# Recognition of a PqqA binding protein by a minibinder

A methionine on one strand of the target, a PqqA binding protein from Gammaproteobacteria, met the starting binder in two ways. Its backbone paired with a strand of the 71-residue minibinder, while its side chain lay against one of the binder's helices. Every structure and binding effect described here was computed, and none was measured.

Target sequence: MNTESIPALSPLFRFQWEEAQQCHVVLYPEGMVKLSPSAGEIMKQVNGEANVATIIQTLSELFDGADVGDDVMAFIKEAEGNGWIQLK

Starting binder: GSRRPMRARVRDFDDGTEIVIDYPVDADSGTIDEEEFAAAVRAAFAAEGRDAESYIDILTRQVQYFLALLQ

Each variant was made from and compared with the baseline, the best design up to that point.

## 1. Positions 15 and 58

When it came to D to E at position 15 with I to H at position 58, predicted binding got far worse. Binder D15 had formed a backbone hydrogen bond with target S36, close to the like charge of target E78. Binder I58 had rested on target E18, L27 and the methionine, M32. The variant could not be placed reliably, and neither mutation could be blamed alone.

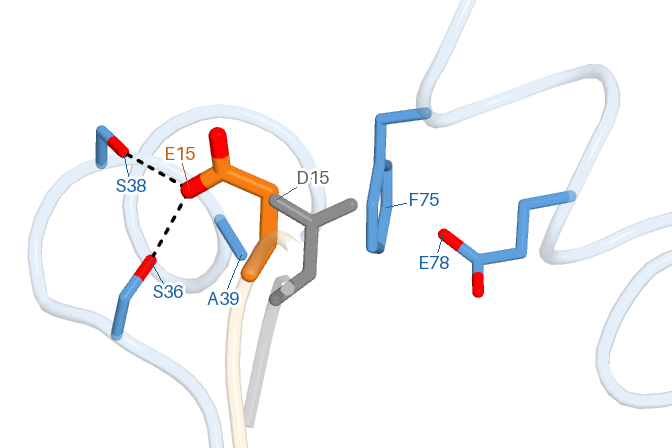
D to E at position 15, with the old side chain gray, the new one orange, and target residues including S36, A39, F75 and E78 blue. Throughout, dashed lines are the polar contacts of just the one model drawn; the discussion ignores those that don't recur across predictions.

## 2. Position 58

What I to W at position 58 produced was far weaker predicted binding. No dependable complex emerged, but the large indole probably could not fit where isoleucine had nestled against target E18, L27 and M32.

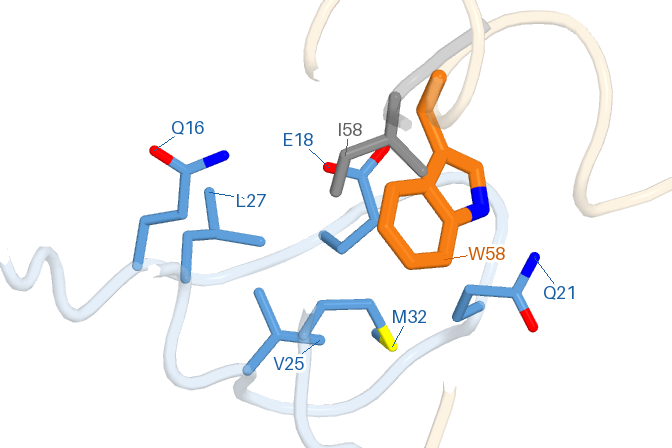
I to W at position 58, beside target E18, L27 and M32.

## 3. Position 65

For the variant with Y to W at position 65, computed affinity held steady. Either ring lay against target R14, as aromatic side chains often do with arginine. Binder Y55 also gained contact with target K34, without evident benefit, and the mutation was not kept.

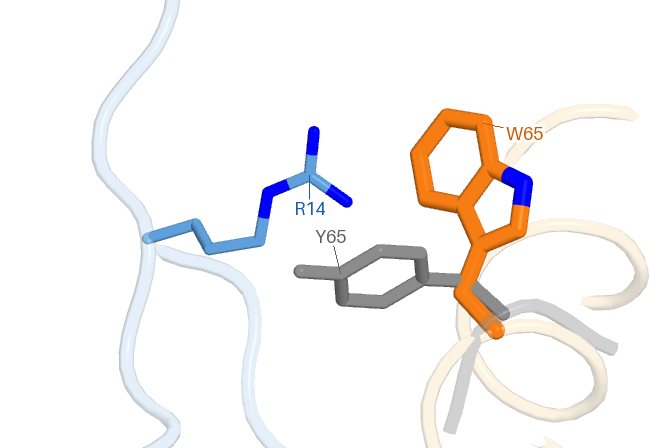
Y to W at position 65, beside target R14.

## 4. Positions 17 and 66

Incorporating T to I at position 17 and F to R at position 66 reduced predicted affinity. Binder T17 had paired through its backbone with target K34, while binder F66 had covered target L12 and P29. A charge on that nonpolar patch was a plausible cost, but the new geometry was uncertain and the mutations were not separated.

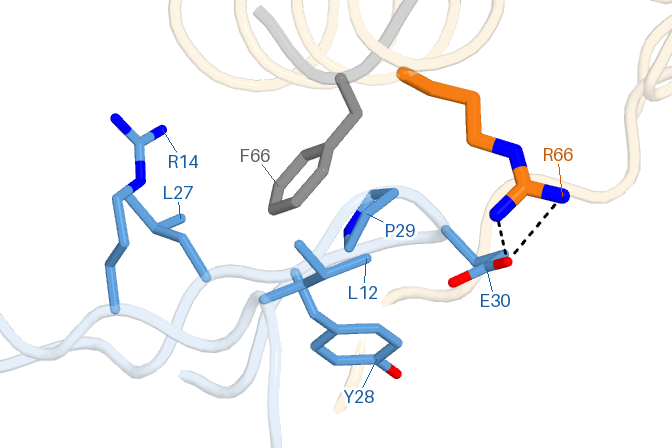
F to R at position 66, near target L12, R14 and P29.

## 5. Position 23

Y to R at position 23 was evaluated for its effect on binding, and the prediction was neutral. Tyrosine had hydrogen-bonded to the backbone of target P29, whereas arginine found no lasting partner. That bond appeared dispensable, and the baseline stood.

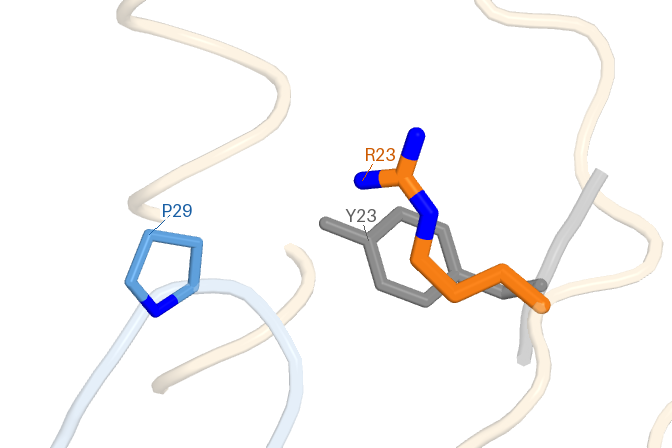
Y to R at position 23, beside target P29.

## 6. Positions 13 and 21

With F to K at position 13 and I to K at position 21, modelled binding got far worse. Binder F13 had sat against target V33, E78 and W84, and the backbone of binder I21 had bonded to target E30. Lysine probably suited the largely nonpolar surroundings of position 13 poorly, although this double mutation gave no trustworthy structure to confirm it.

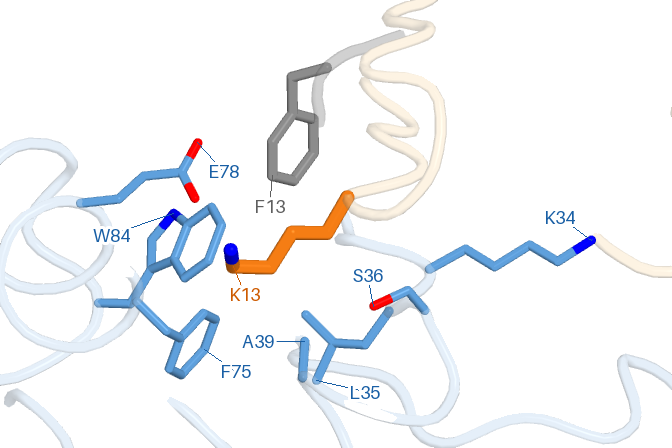
F to K at position 13, overlaid on the baseline pose near target L35, F75, E78 and W84.

## 7. Position 23

Y to V at position 23 produced essentially unaltered predicted binding. The bond to target P29 disappeared and the binder shifted. Binder R9 now paired with the backbone of target E30 and M32, while binder F13 left target V33 and binder D15 left target S36 and A39. Gains and losses apparently balanced, and the baseline was retained.

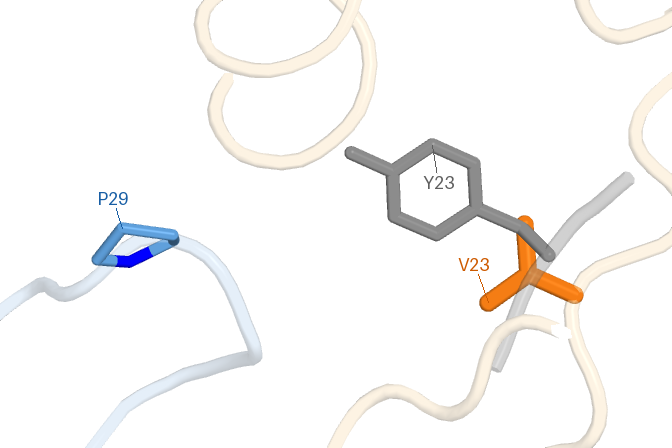
Y to V at position 23, beside target P29.

## 8. Position 55

For Y to R at position 55, predicted affinity declined steeply. Tyrosine had hydrogen-bonded to target Q21 and leaned on both Q21 and M32. The arginine variant had no well-defined placement, suggesting that a flexible cation could not replace a ring offering both a flat surface and a hydroxyl.

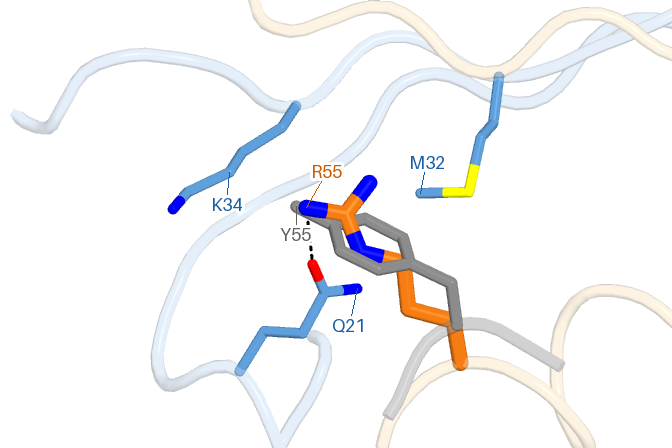
Y to R at position 55, near target Q21, M32 and K34.

## 9. Positions 15 and 21

Introducing D to Y at position 15 and I to R at position 21 sharply reduced computed affinity. The original residues had made backbone bonds with target S36 and E30, respectively. Such bonds need no particular side chain, and with the new arrangement unresolved, the contacts did not explain the loss.

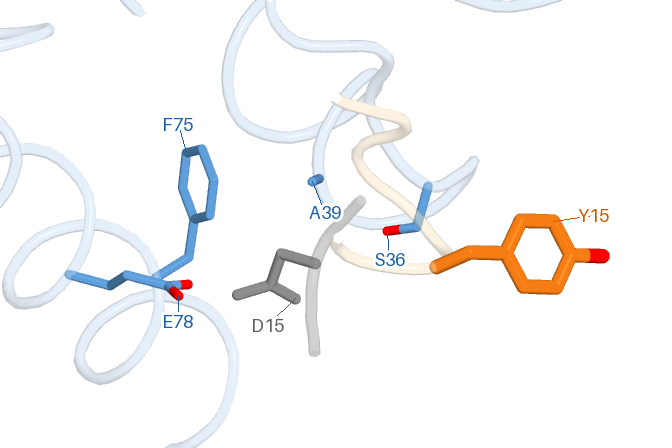
D to Y at position 15, overlaid on the baseline pose near target S36, A39, F75 and E78.

## 10. Position 58

For I to Y at position 58, the predicted effect on binding was strongly unfavorable. The fit of isoleucine against target E18, L27 and M32 gave way to an uncertain complex. As with tryptophan, the likely reason was too little room for a rigid ring.

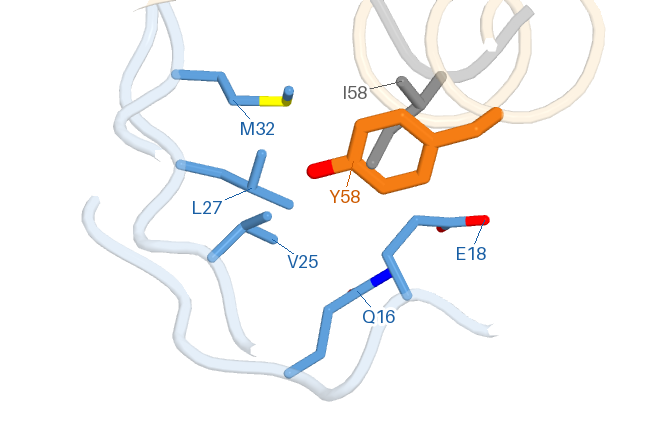
I to Y at position 58, beside target E18, L27 and M32.

## 11. Position 13

When it came to F to V at position 13, predicted binding got far worse. Phenylalanine had reached target V33, E78 and W84, whereas the variant had no convincing bound arrangement. Valine was still nonpolar, but probably too short to span that surface.

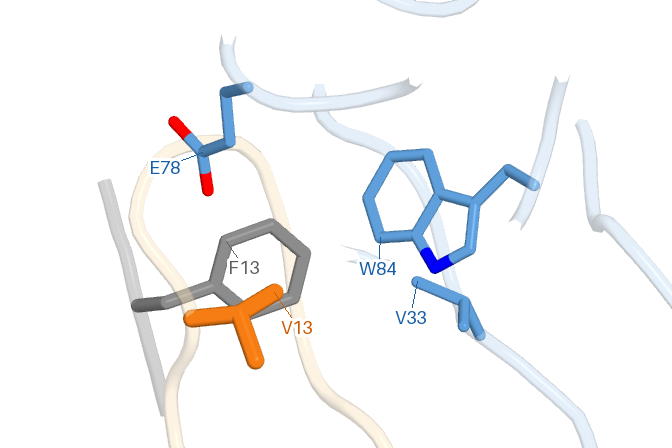
F to V at position 13, near target V33, E78 and W84.

## 12. Positions 18 and 58

What E to D at position 18 and I to L at position 58 produced was much the same predicted binding. The shorter acid lost its hydrogen bond to target Y28 and its contact with target V33. Leucine preserved the packing against target E18, L27 and M32, consistent with a site suited to aliphatic chains. The binder shifted much as in variant 7, and neither mutation was kept.

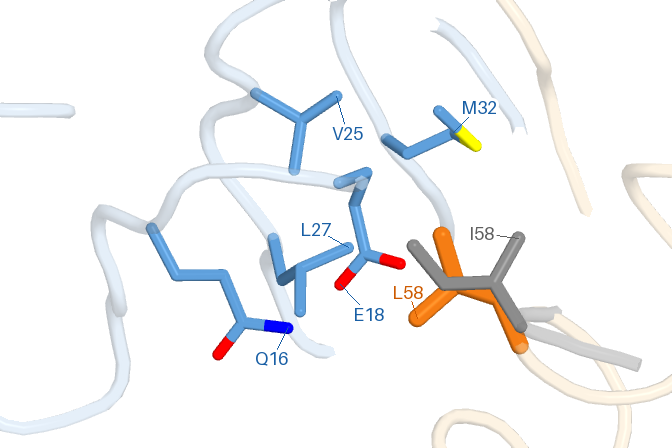
I to L at position 58, beside target E18, L27 and M32.

## 13. Position 61

For R to I at position 61, modelled affinity held steady. Arginine had only grazed target E18, and isoleucine made no persistent contact, so little seemed to depend on this position. The starting design remained the baseline.

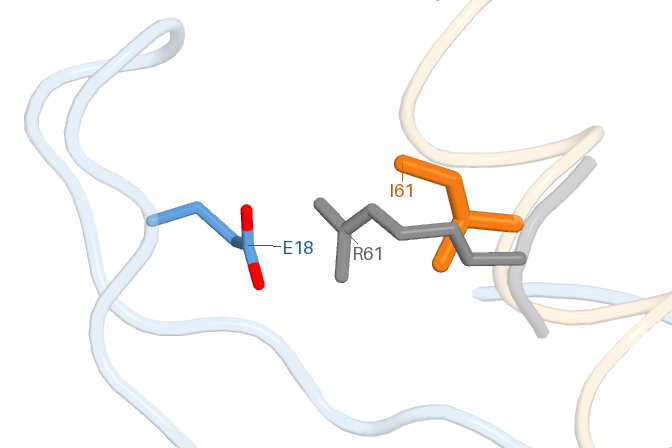
R to I at position 61, near target E18.

## 14. Positions 6 and 65

Incorporating M to R at position 6 and Y to F at position 65 boosted predicted affinity. Binder M6 had lacked a stable partner, but R6 formed a salt bridge with target E30. Binder F65 gave up the contact that tyrosine had made with target R14.

The binder also shifted, pairing its R9 with the backbone of target E30 and M32 and drawing its D15 away from target S36. Similar shifts had brought no gain in variants 7 and 12, which made the salt bridge a plausible contributor, though neither mutation was tested alone. Both entered the baseline.

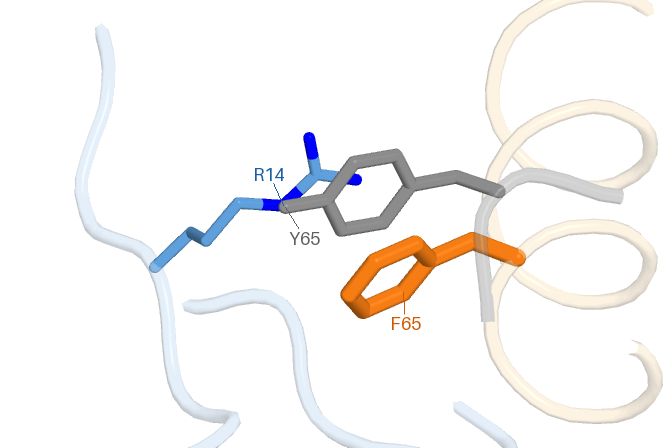
Y to F at position 65, near target R14.

## 15. Position 13

F to L at position 13 was evaluated next, and the predicted effect on binding was favorable. In the shifted baseline, phenylalanine had touched target L35, A39, F75, E78 and W84. Leucine settled against target V33, L35 and W84 and kept the backbone bond to target K34, which also gained a salt bridge from binder D12.

Longer than valine and more flexible than phenylalanine, leucine may have matched this patch more closely, although valine had been tried only before the shift. The mutation was carried forward.

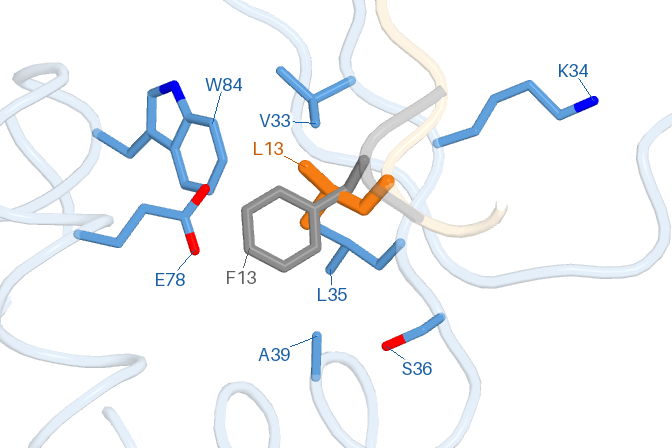
F to L at position 13, among target V33, K34, L35 and W84.

## 16. Position 8

With A to F at position 8, predicted binding got far better. Alanine had touched only target E30, whereas the ring extended across target E30, G31 and M32. Covering this stretch, where glycine leaves the backbone accessible, probably outweighed losses elsewhere, including a hydrogen bond from binder Y23 to target E30. This variant became the baseline.

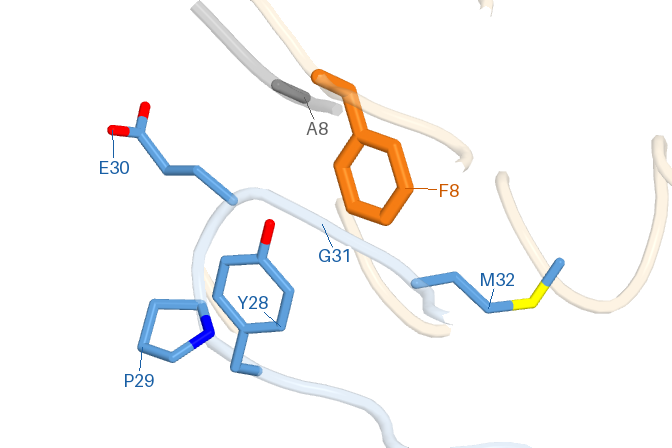
A to F at position 8, beside target E30, G31 and M32.

## 17. Position 11

R to Y at position 11 left computed binding essentially unaltered. Tyrosine kept the backbone bonds to target M32 and K34 but lost the salt bridge to target E78, suggesting that the charge was not essential. The mutation was not adopted.

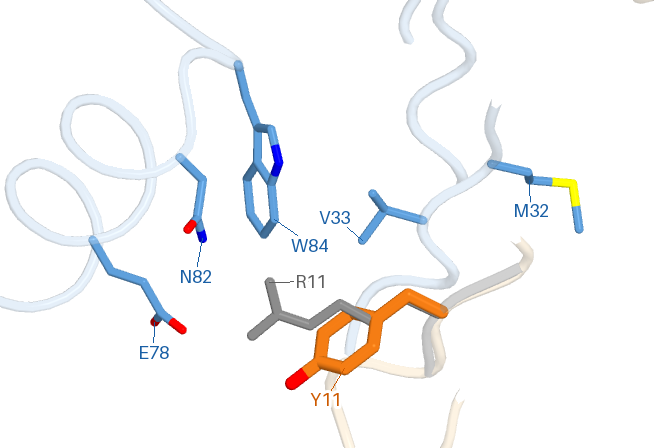
R to Y at position 11, near target M32, V33, E78 and W84.

## 18. Position 14

For D to Y at position 14, predicted affinity held steady. Aspartate had rested on target S36, and tyrosine reached target P37 as well. The added contact brought no clear advantage, and the baseline stood.

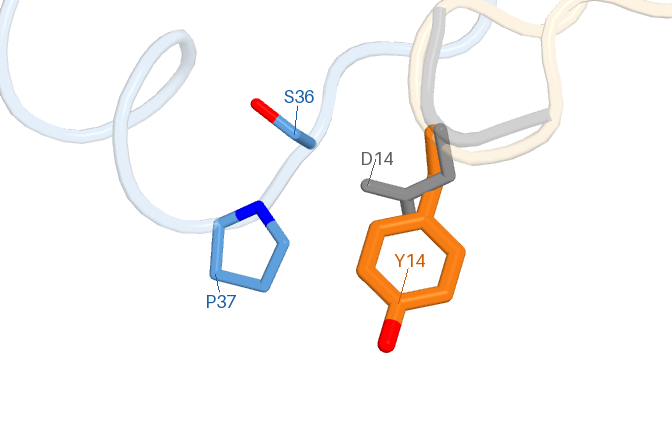
D to Y at position 14, beside target S36 and P37.

## What the predictions favored

Variant 16 was the best design, with far better predicted binding than the start. It carried M to R at position 6, A to F at position 8, F to L at position 13 and Y to F at position 65.

Final binder: GSRRPRRFRVRDLDDGTEIVIDYPVDADSGTIDEEEFAAAVRAAFAAEGRDAESYIDILTRQVQFFLALLQ

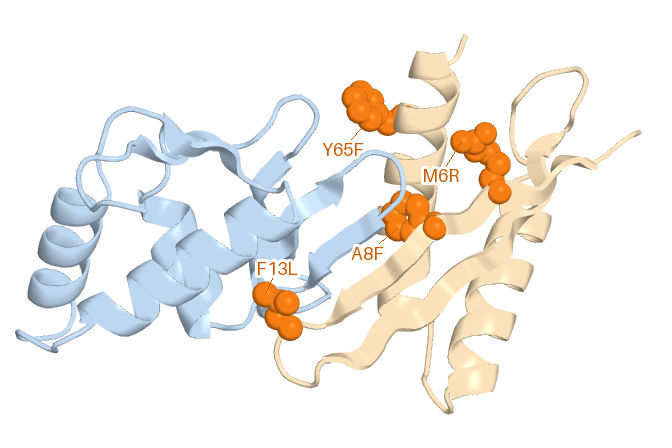
The final complex, with the target pale blue, the binder pale orange and the side chains that differ from the start as orange spheres.

The predictions favored a binder whose backbone, at positions 9, 11 and 13, paired with target E30, M32 and K34. Along that segment they preferred phenylalanine at position 8 to cover target G31 and its neighbors, and leucine at position 13 against target V33, L35 and W84. Arginine at position 6 complemented target E30, although its separate value was not established.

On the binder's helix, they favored tyrosine at position 55 against target Q21 and M32, and isoleucine or leucine at position 58 against target L27. Binder Q62 hydrogen-bonded to target R14, and binder F66 lay over target P29. Binder positions 11, 14, 18, 23, 61 and 65 tolerated the replacements tried.

The clearest things to avoid were large rings at position 58, arginine at position 55 and a side chain as short as valine at position 13. Positive charges at positions 13, 21 and 66 were also suspect, though only on the evidence of paired mutations.